# Substitutions at the interface between a nanobody and a DUF551 domain protein

The site considered here, on a DUF551 domain-containing protein from Bacillales, poses a mixed chemical problem. One stretch sets acidic side chains beside aliphatic and aromatic ones, while a nearby loop presents rings, amide side chains and exposed backbone. A binder must cover the nonpolar surfaces and also replace the hydrogen bonds that polar groups lose as water is displaced.

Target sequence: MERLTDEVQTGVFATLKNHKSESGEFSKYEAFYNYSFAVTRLKQFEDAVAPHPIDEWHEDIGDVLWWLFPIQEPPYCGSPLDSNWPNFHTHWTPLIIPGEPDFQNSKEV

Starting nanobody (VHH): QVQLVESGGGLVQAGGSLRLSCAASGSVFSDNPSGWYRQAPGKQRELVAAINRRDEIRYADSVKGRFTLSRDNAKNTVYLQMNSLKPEDTAVYYCNVWVKRVYWGQGTQVTVSS

Computed backbone of the complex, before any changes:
């Protein structure tokens, strides 16, 4: 996931990347937009790392990452519908699909 | 709908044995993953033993060598043979099965006294 914040090193707690006031002041509309954007992205991070119990999975959800806690092995990617699904995991997390890479920036042979 | 009924729990002395049974309302175990979980008071439900669609069985480290999962597809029943029981095995034991989603039984109490 894309990081929304910079580290606090100068007495500023954090700022939104590319959402800074030109004058150093924010209108109430700019403040609402920045807050709403940050909270929406925080929720995406919280959802992506929050494990769900196996009771909440059903076939309409599709493939997910399956975890055995405590974690001692990589997650299984798939679903209980797979013939080789291991059936020992305790939790799952959503499968986060990355954006397509920029192929024009990959100029190596 | 799938209904599961566990039985065979009870009070047993440490070092003793119990055999749990999980009967299904239909022929579900031959084609679907199933397993046994347990929950002690104040703790989260944890894996005990599970079997996948390829009949590969995994046990929790804490029960490996002492507990044995088996299945009788003709009787629509899954078993958990528990040997060398310890007080820390005290819990409610649940069976489950995966048919498009997970179904659980109501549980059976196992109490191991020292």
């Amino acid at each position: 996931m894309e990081r929304l914040t910079d580290e606090v090193q100068t007495g500023v707690f954090a700022t939104l990347k590319n959402h800074k006031s030109e004058s150093g002041e924010f209108s109430k509309y700019e403040a609402f937009y920045n807050y709403s954007f940050a909270v929406t992205r925080l929720k995406q991070f919280e959802d992506a790392v929050a494990p769900h119990p196996i009771d909440e999975w059903h076939e309409d959800i599709g493939d997910v990452l399956w975890w055995l806690f405590p974690i001692q092995e990589p997650p299984y990617c798939g679903s209980p519908l797979d013939s080789n699904w291991p059936n020992f995991h305790t939790h799952w997390t959503p499968l986060i699909i990355p954006g397509e890479p920029d192929f024009q920036n990959s100029k190596e042979v | 709908q799938v209904q599961l009924v566990e039985s065979g729990g009870g009070l047993v002395q440490a070092g003793g044995s119990l055999r749990l049974s999980c009967a299904a309302s239909g022929s579900v175990f031959s084609d679907n993953p199933s397993g046994w979980y347990r929950q002690a008071p104040g703790k989260q439900r944890e894996l005990v033993a599970a079997i996948n669609r390829r009949d590969e069985i995994r046990y929790a480290d804490s029960v490996k060598g002492r507990f044995t999962l088996s299945r009788d597809n003709a009787k629509n029943t899954v078993y958990l043979q528990m040997n060398s029981l310890k007080p820390e095995d005290t819990a409610v034991y649940y069976c489950n099965v995966w048919v498009k989603r997970v179904y659980w039984g109501q549980g059976t109490q196992v109490t191991v006294s020292s």

All structures and binding outcomes below are computational estimates, and none has been measured. Residues are numbered sequentially along each chain, not by an antibody scheme.

In the starting model, the binder's CDR1 and CDR2 meet the target loop from P80 to F88. CDR3 and framework residues R45 and W104 meet the target's I54–E59 stretch, and binder W98 spans both regions. Each variant is made from, and compared with, the best design so far, called the incumbent.

## CDR1 and the I54–D55 patch

The binder substitution S34→E is predicted to strengthen binding, and this variant becomes the incumbent. Both serine and glutamate at this CDR1 position hydrogen-bond to target N87 through the backbone. The longer, charged side chain shows no new contact, so the contacts leave the gain unexplained.

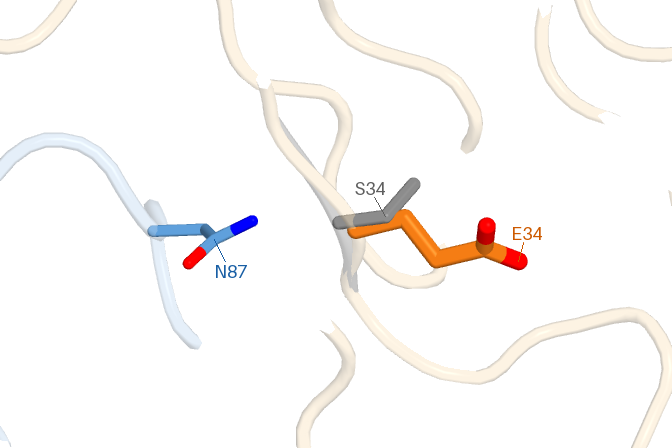
Binder S34→E is shown with target N87, with the old side chain gray, the new one orange and the target blue. Each close-up shows one of several predicted models, with close polar atoms joined by dashes; the description keeps to bonds found in a majority of the models.

With P33→Y and V102→Y together, predicted affinity falls sharply. In the incumbent, P33 of CDR1 rests against target W85 and N87, and V102 of CDR3 against target D55. The variant cannot be placed reliably on the target. Tyrosine may be too bulky for one or both sites, but the two effects cannot be separated.

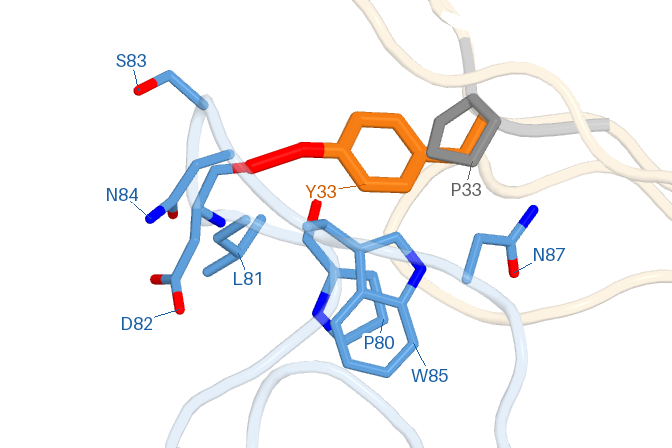
Binder P33→Y is shown with target P80 through W85 and N87.

V102→M alone is predicted to be harmless but brings no clear gain, so valine stays. Methionine keeps the contact with target D55 and also reaches I54. The added nonpolar contact may be offset by the cost of ordering a more flexible side chain.

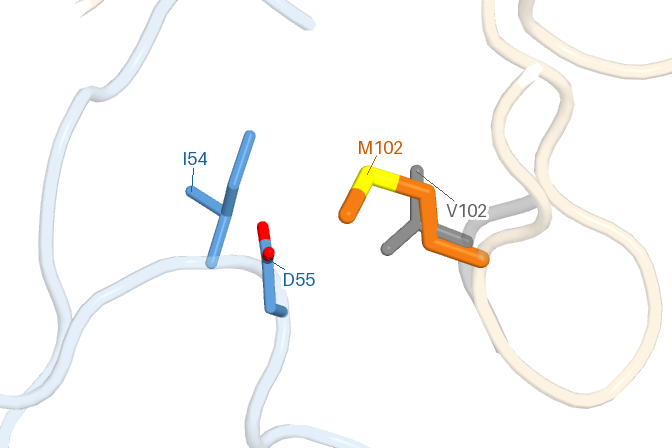
Binder V102→M appears beside target I54 and D55.

## The basic residues of CDR2 and CDR3

The variant carrying R54→K and R101→W scores far below the incumbent. Binder R54, in CDR2, lies against target N84, and R101, in CDR3, against target H58. Lysine conserves the charge, whereas tryptophan puts a rigid, neutral ring system in place of a flexible cation. The latter is the larger chemical change, but without a trustworthy model of the complex neither can be blamed.

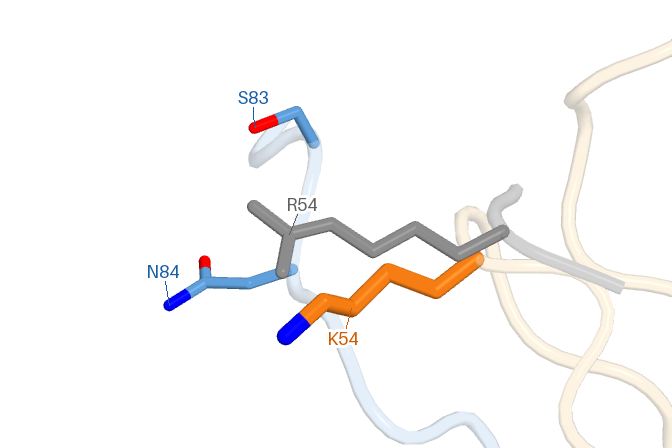
Binder R54→K is shown near target S83 and N84, with the variant superimposed on the earlier design's pose.

Combining R54→G with V102→R makes the modelled interaction weaker. G54 exchanges packing on target N84 for a backbone-to-backbone hydrogen bond with S83, while R102 lies against target I54 and forms a salt bridge with D55. Binder R53 also gains contact with target L81. However, binder R45 loses its own salt bridge to D55, and binder P33 and N52 lose their packing on target N87 and P86, respectively. The new arginine may compete with R45 for a carboxylate that already has a partner.

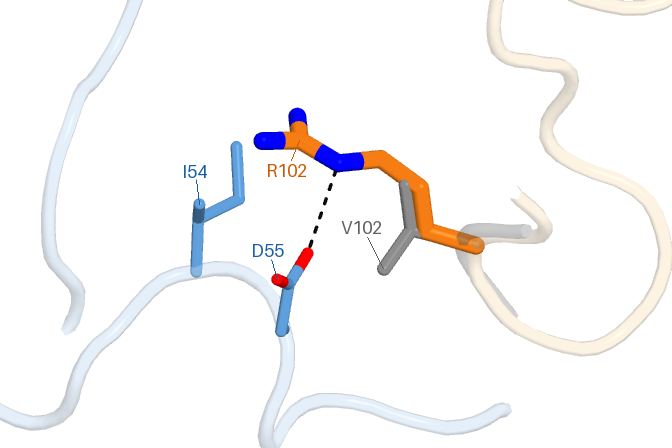
Binder V102→R is drawn with target I54 and D55.

R54→N with R101→Y is predicted to weaken binding. Y101 lies against target H58, as arginine does, but N54 only grazes target S83 and N84. Reduced packing there could be responsible, as could the removal of two positive charges facing an acidic target.

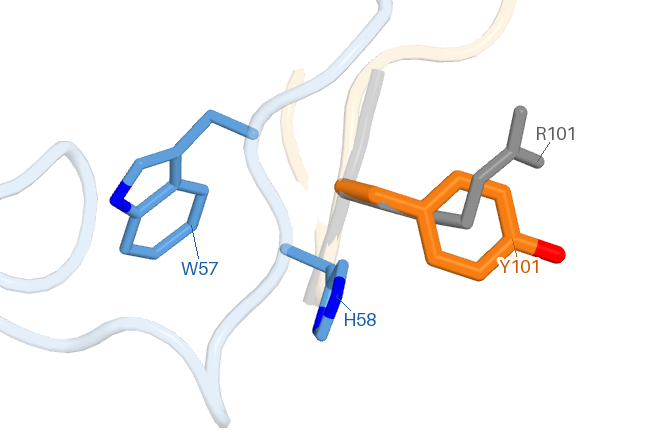
Binder R101→Y is shown with target W57 and H58.

Predicted affinity falls with R53→A and K100→G. Binder R53 hydrogen-bonds to the backbone of target P80 and rests on S83, whereas alanine loses the bond and hardly reaches S83. G100 preserves the main-chain hydrogen bond with target E59 but gives up lysine's packing and salt bridge to that residue. Both truncations remove contacts, and either could account for the decline.

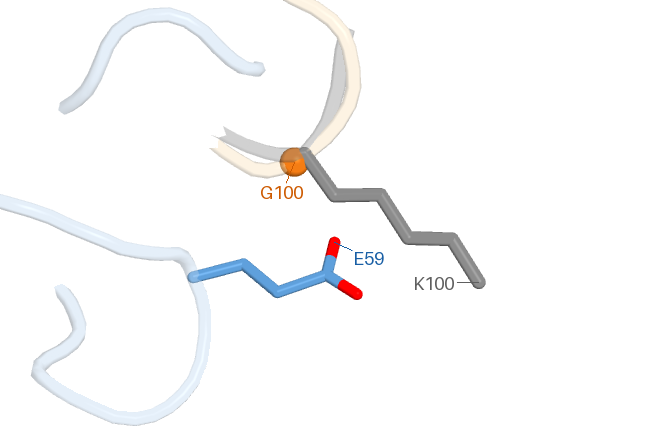
Binder K100→G appears beside target E59.

## Around the target's S83–N87 segment

The pair P33→Q and R54→S is predicted to be harmful. It replaces the compact proline ring against target W85 and N87 with a flexible amide, and shortens the side chain that meets target N84. Poorer packing on the loop is plausible, although the variant's placement is too uncertain to show it.

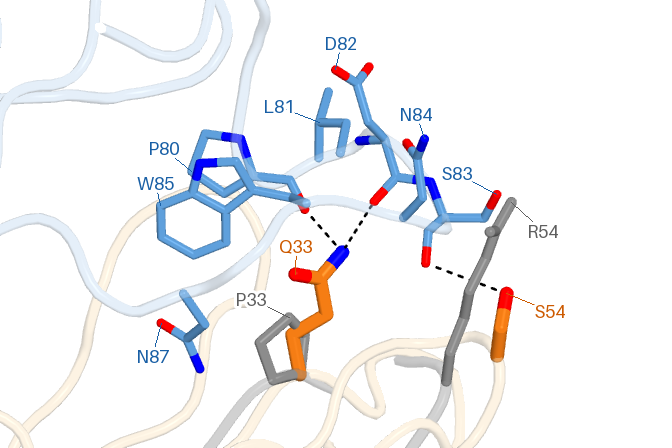
Binder P33→Q and R54→S are shown with target P80 through W85 and N87.

With N52→T and R101→N, the modelled interaction gets much weaker. The incumbent's N52, in CDR2, hydrogen-bonds to the backbone of target W85 and lies against P86. Shorter, branched threonine may miss that bond, and asparagine at 101 may cover target H58 less well than arginine. No dependable structure is available to check either idea.

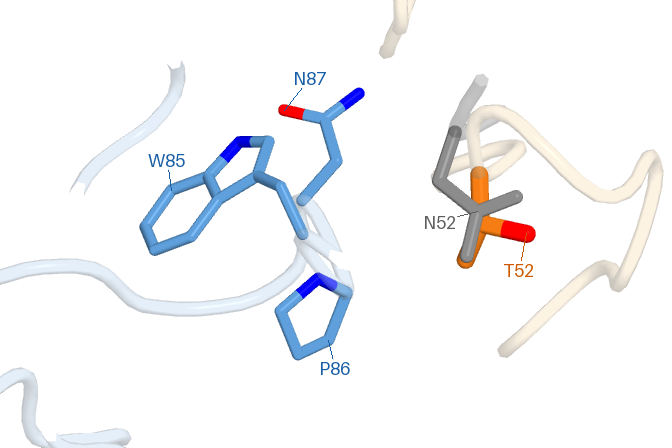
Binder N52→T is drawn with target W85, P86 and N87.

I51→F together with R54→D scores below the incumbent. Binder I51, also in CDR2, bonds to target N87 through its backbone, so a larger side chain would probably act indirectly, through the shape of the loop. Aspartate reverses the charge next to target N84, which may suit an acidic surface poorly. The variant's own contacts remain unresolved.

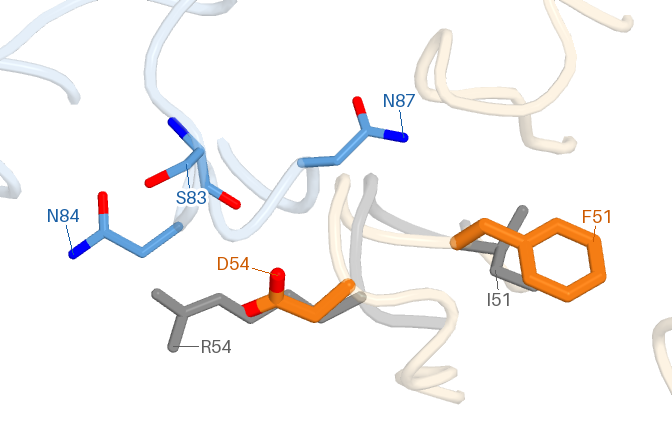
Binder I51→F and R54→D are shown with target S83, N84 and N87.

P33→L with V102→R is predicted to weaken binding greatly. Leucine remains nonpolar but lacks the backbone constraint that proline supplies beside target W85 and N87, and arginine adds length and charge where valine meets target D55. No reliable binding orientation emerges, so the damage cannot be assigned to either substitution.

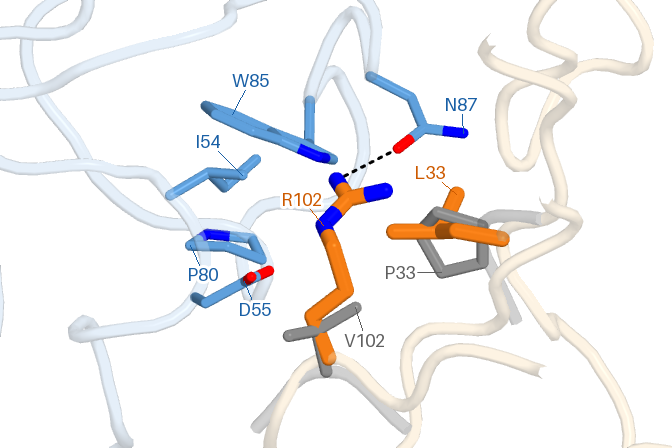
Binder P33→L and V102→R are shown with target I54, D55, P80, W85 and N87.

## CDR3 against the I54–E59 stretch

With K100→T and V102→I, predicted affinity rises, and both substitutions join E34 in the incumbent. T100 retains the main-chain hydrogen bond and packing with target E59, though not the salt bridge. I102 lies against target I54, whereas valine meets D55, and elsewhere binder R53 loses its packing on target S83. Pairing two aliphatic side chains is chemically favorable, and branched threonine may steady the backbone, but neither substitution is tested alone. The salt bridge to E59 is dispensable in this combination.

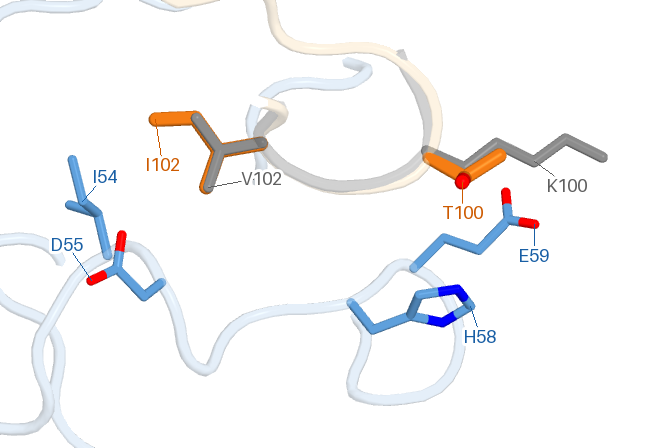
Binder K100→T and V102→I are drawn with target I54, D55, H58 and E59.

The single substitution I102→R scores far below the new incumbent. It removes the isoleucine that contacts target I54, and the complex can no longer be modelled with confidence. Although target D55 is close by, the result suggests that this position is better served by a moderately sized nonpolar residue than by a complementary charge.

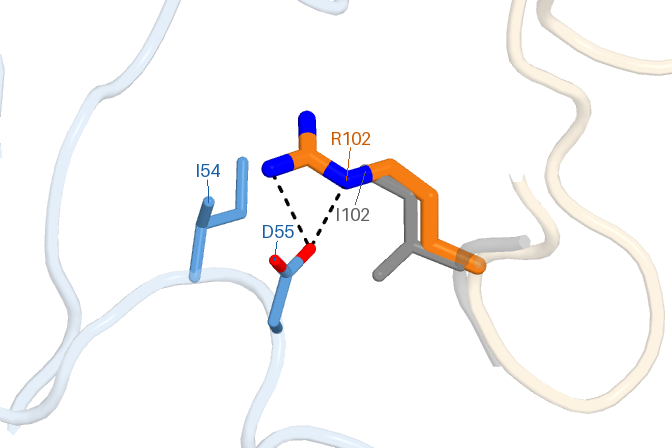
Binder I102→R appears beside target I54 and D55.

## Contacts with target W85 and H58

P33→Q combined with N52→W is predicted to be very harmful. Both original residues engage target W85, proline by packing and asparagine by a hydrogen bond to its backbone. Tryptophan is much larger than asparagine and unlikely to reproduce that geometry, so the pair may disturb both contacts. Where the new side chains would sit is uncertain.

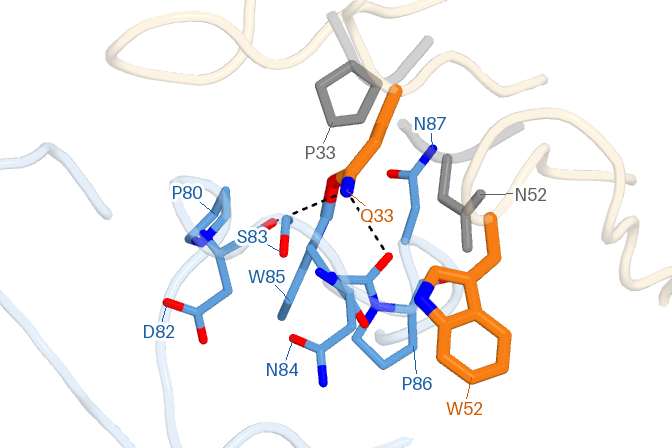
Binder P33→Q and N52→W are shown with target P80 and D82 through N87.

Predicted affinity falls steeply with V99→A and R101→Y, both in CDR3. Binder V99 makes only glancing contact with target L81, R101 rests on target H58, and the variant has no well-defined placement. Tyrosine can meet H58, as it does in the earlier pairing with R54→N, yet that variant also scores below its incumbent. The lost charge may matter, or valine may support the conformation of CDR3.

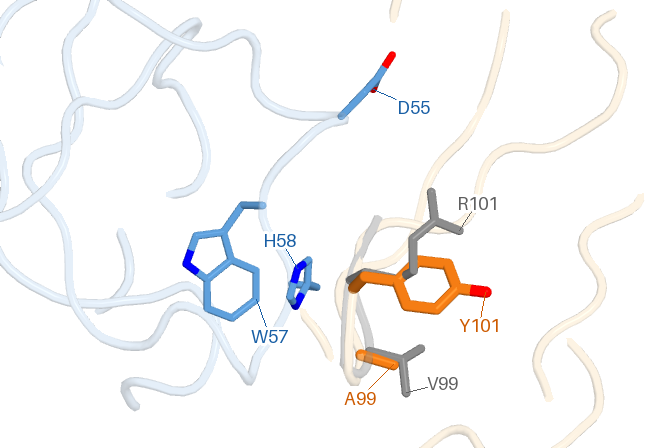
Binder V99→A and R101→Y are drawn with target D55, W57 and H58.

## CDR1 and CDR2 along the P80–F88 loop

E34→I is predicted to weaken binding. The backbone hydrogen bond to target N87 persists, but binder N52 loses its bond to the backbone of target W85, and binder W98 loses its packing on the same residue. Since serine, glutamate and isoleucine all make the N87 bond, the side chain at 34 probably acts indirectly, perhaps by influencing how neighboring residues sit.

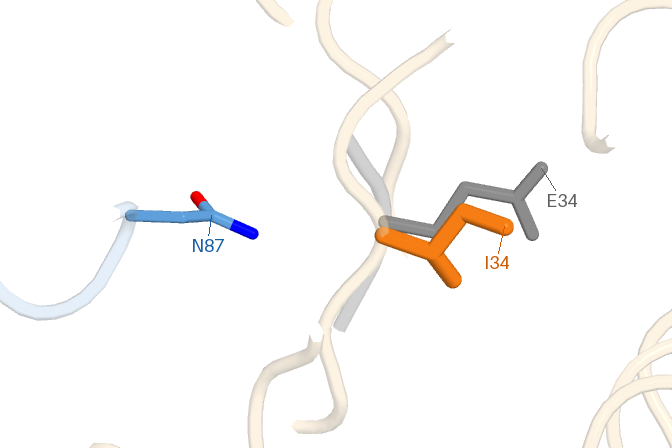
Binder E34→I appears beside target N87.

With I51→T and N52→I, the modelled interaction becomes far weaker. T51 keeps the backbone bond to target N87. I52 still lies against target P86, but its hydrocarbon side chain cannot hydrogen-bond to the backbone of W85, and binder R54 also loses contact with target N84. The missing bond is a plausible cause, although a structural effect of the more polar T51 cannot be excluded.

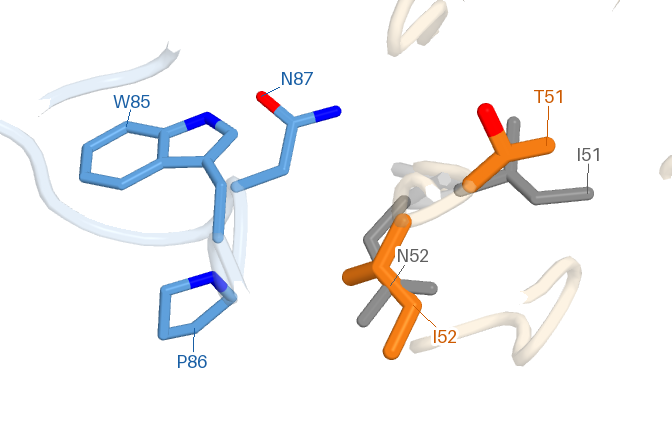
Binder I51→T and N52→I are shown with target W85, P86 and N87.

R54→G with R58→H is predicted to be helpful, and this variant becomes the incumbent. Glycine again trades packing on target N84 for a main-chain hydrogen bond with S83, and binder R53 regains its contact with S83. Binder H58, in CDR2, lies against target F88, as the arginine does. Glycine's conformational freedom may let the two backbones approach, and its earlier poor outcome may reflect the accompanying V102→R. Histidine could nevertheless supply some or all of the gain.

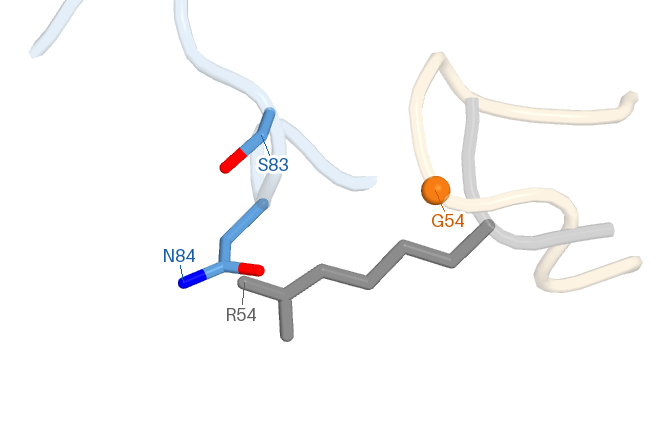
Binder R54→G is drawn with target S83 and N84.

The variant with I51→F and R53→P scores far below the incumbent. F51 retains the backbone bond to target N87. Proline lies against target S83 and W85 but lacks arginine's hydrogen bonds to the backbone of P80 and L81. The bonds from binder N52 to target W85 and from binder G54 to target S83 also disappear, as does a contact that the incumbent's I102 makes with target D55. These losses suggest that CDR2 is reshaped by proline's rigidity, phenylalanine's bulk or both.

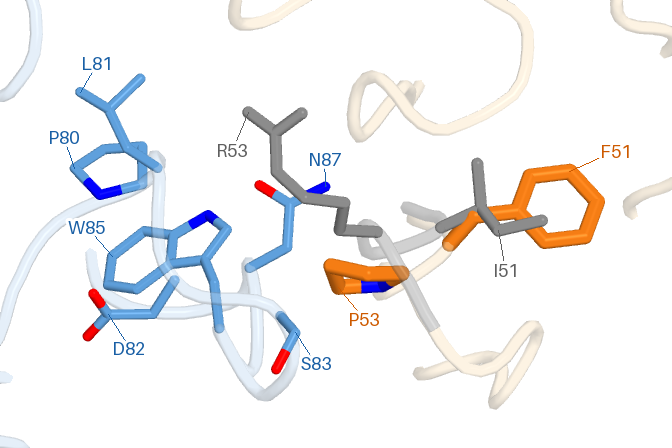
Binder I51→F and R53→P are shown with target P80 through S83, W85 and N87.

## The interface as a whole

The best design carries S34→E, R54→G, R58→H, K100→T and V102→I. It scores far above the starting nanobody, and its interface is predicted with moderate confidence.

Final nanobody: QVQLVESGGGLVQAGGSLRLSCAASGSVFSDNPEGWYRQAPGKQRELVAAINRGDEIHYADSVKGRFTLSRDNAKNTVYLQMNSLKPEDTAVYYCNVWVTRIYWGQGTQVTVSS

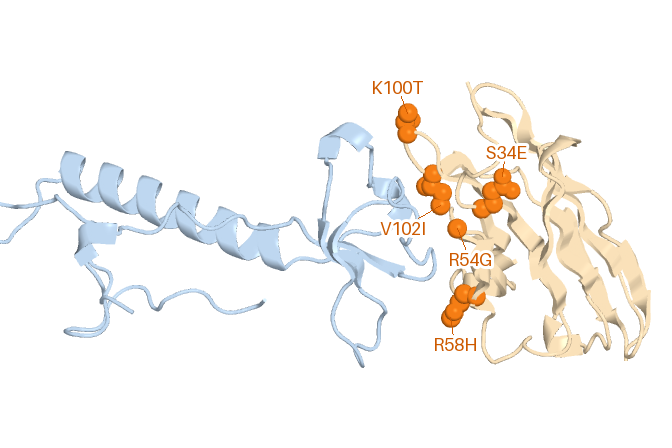
The whole final complex is shown with the target pale blue, the binder pale orange and the side chains that differ from the start as orange spheres.

Along the target's P80–F88 loop, the predictions favor hydrogen bonds involving backbone. Binder N52 bonds to the main chain of target W85, R53 to that of P80 and L81, and G54 to that of S83, while the backbones of binder E34 and I51 engage target N87. Glutamate is preferred to serine or isoleucine at 34. Binder P33 covers target W85 and N87, and binder L47 and H58 cover target F88.

Along the I54–E59 stretch, the favored design supplies nonpolar packing on target I54 from binder Y37, W98, I102 and W104, with binder R45 and W104 as polar partners for target D55. Binder T100 holds target E59 by packing and a backbone bond, and binder R101 rests on target H58. W98 links both regions, although its importance, like that of the framework contacts, is inferred from the model alone.

The predictions argue against arginine at binder position 102, where a medium-sized aliphatic side chain fares better. They also favor keeping P33, I51, N52, R53 and R101, since every variant that replaces one scores below its incumbent, though always with a second substitution present. Overall, they favor preserving the hydrogen bonds to the target loop and the nonpolar cover of I54 over adding bulk or another salt bridge.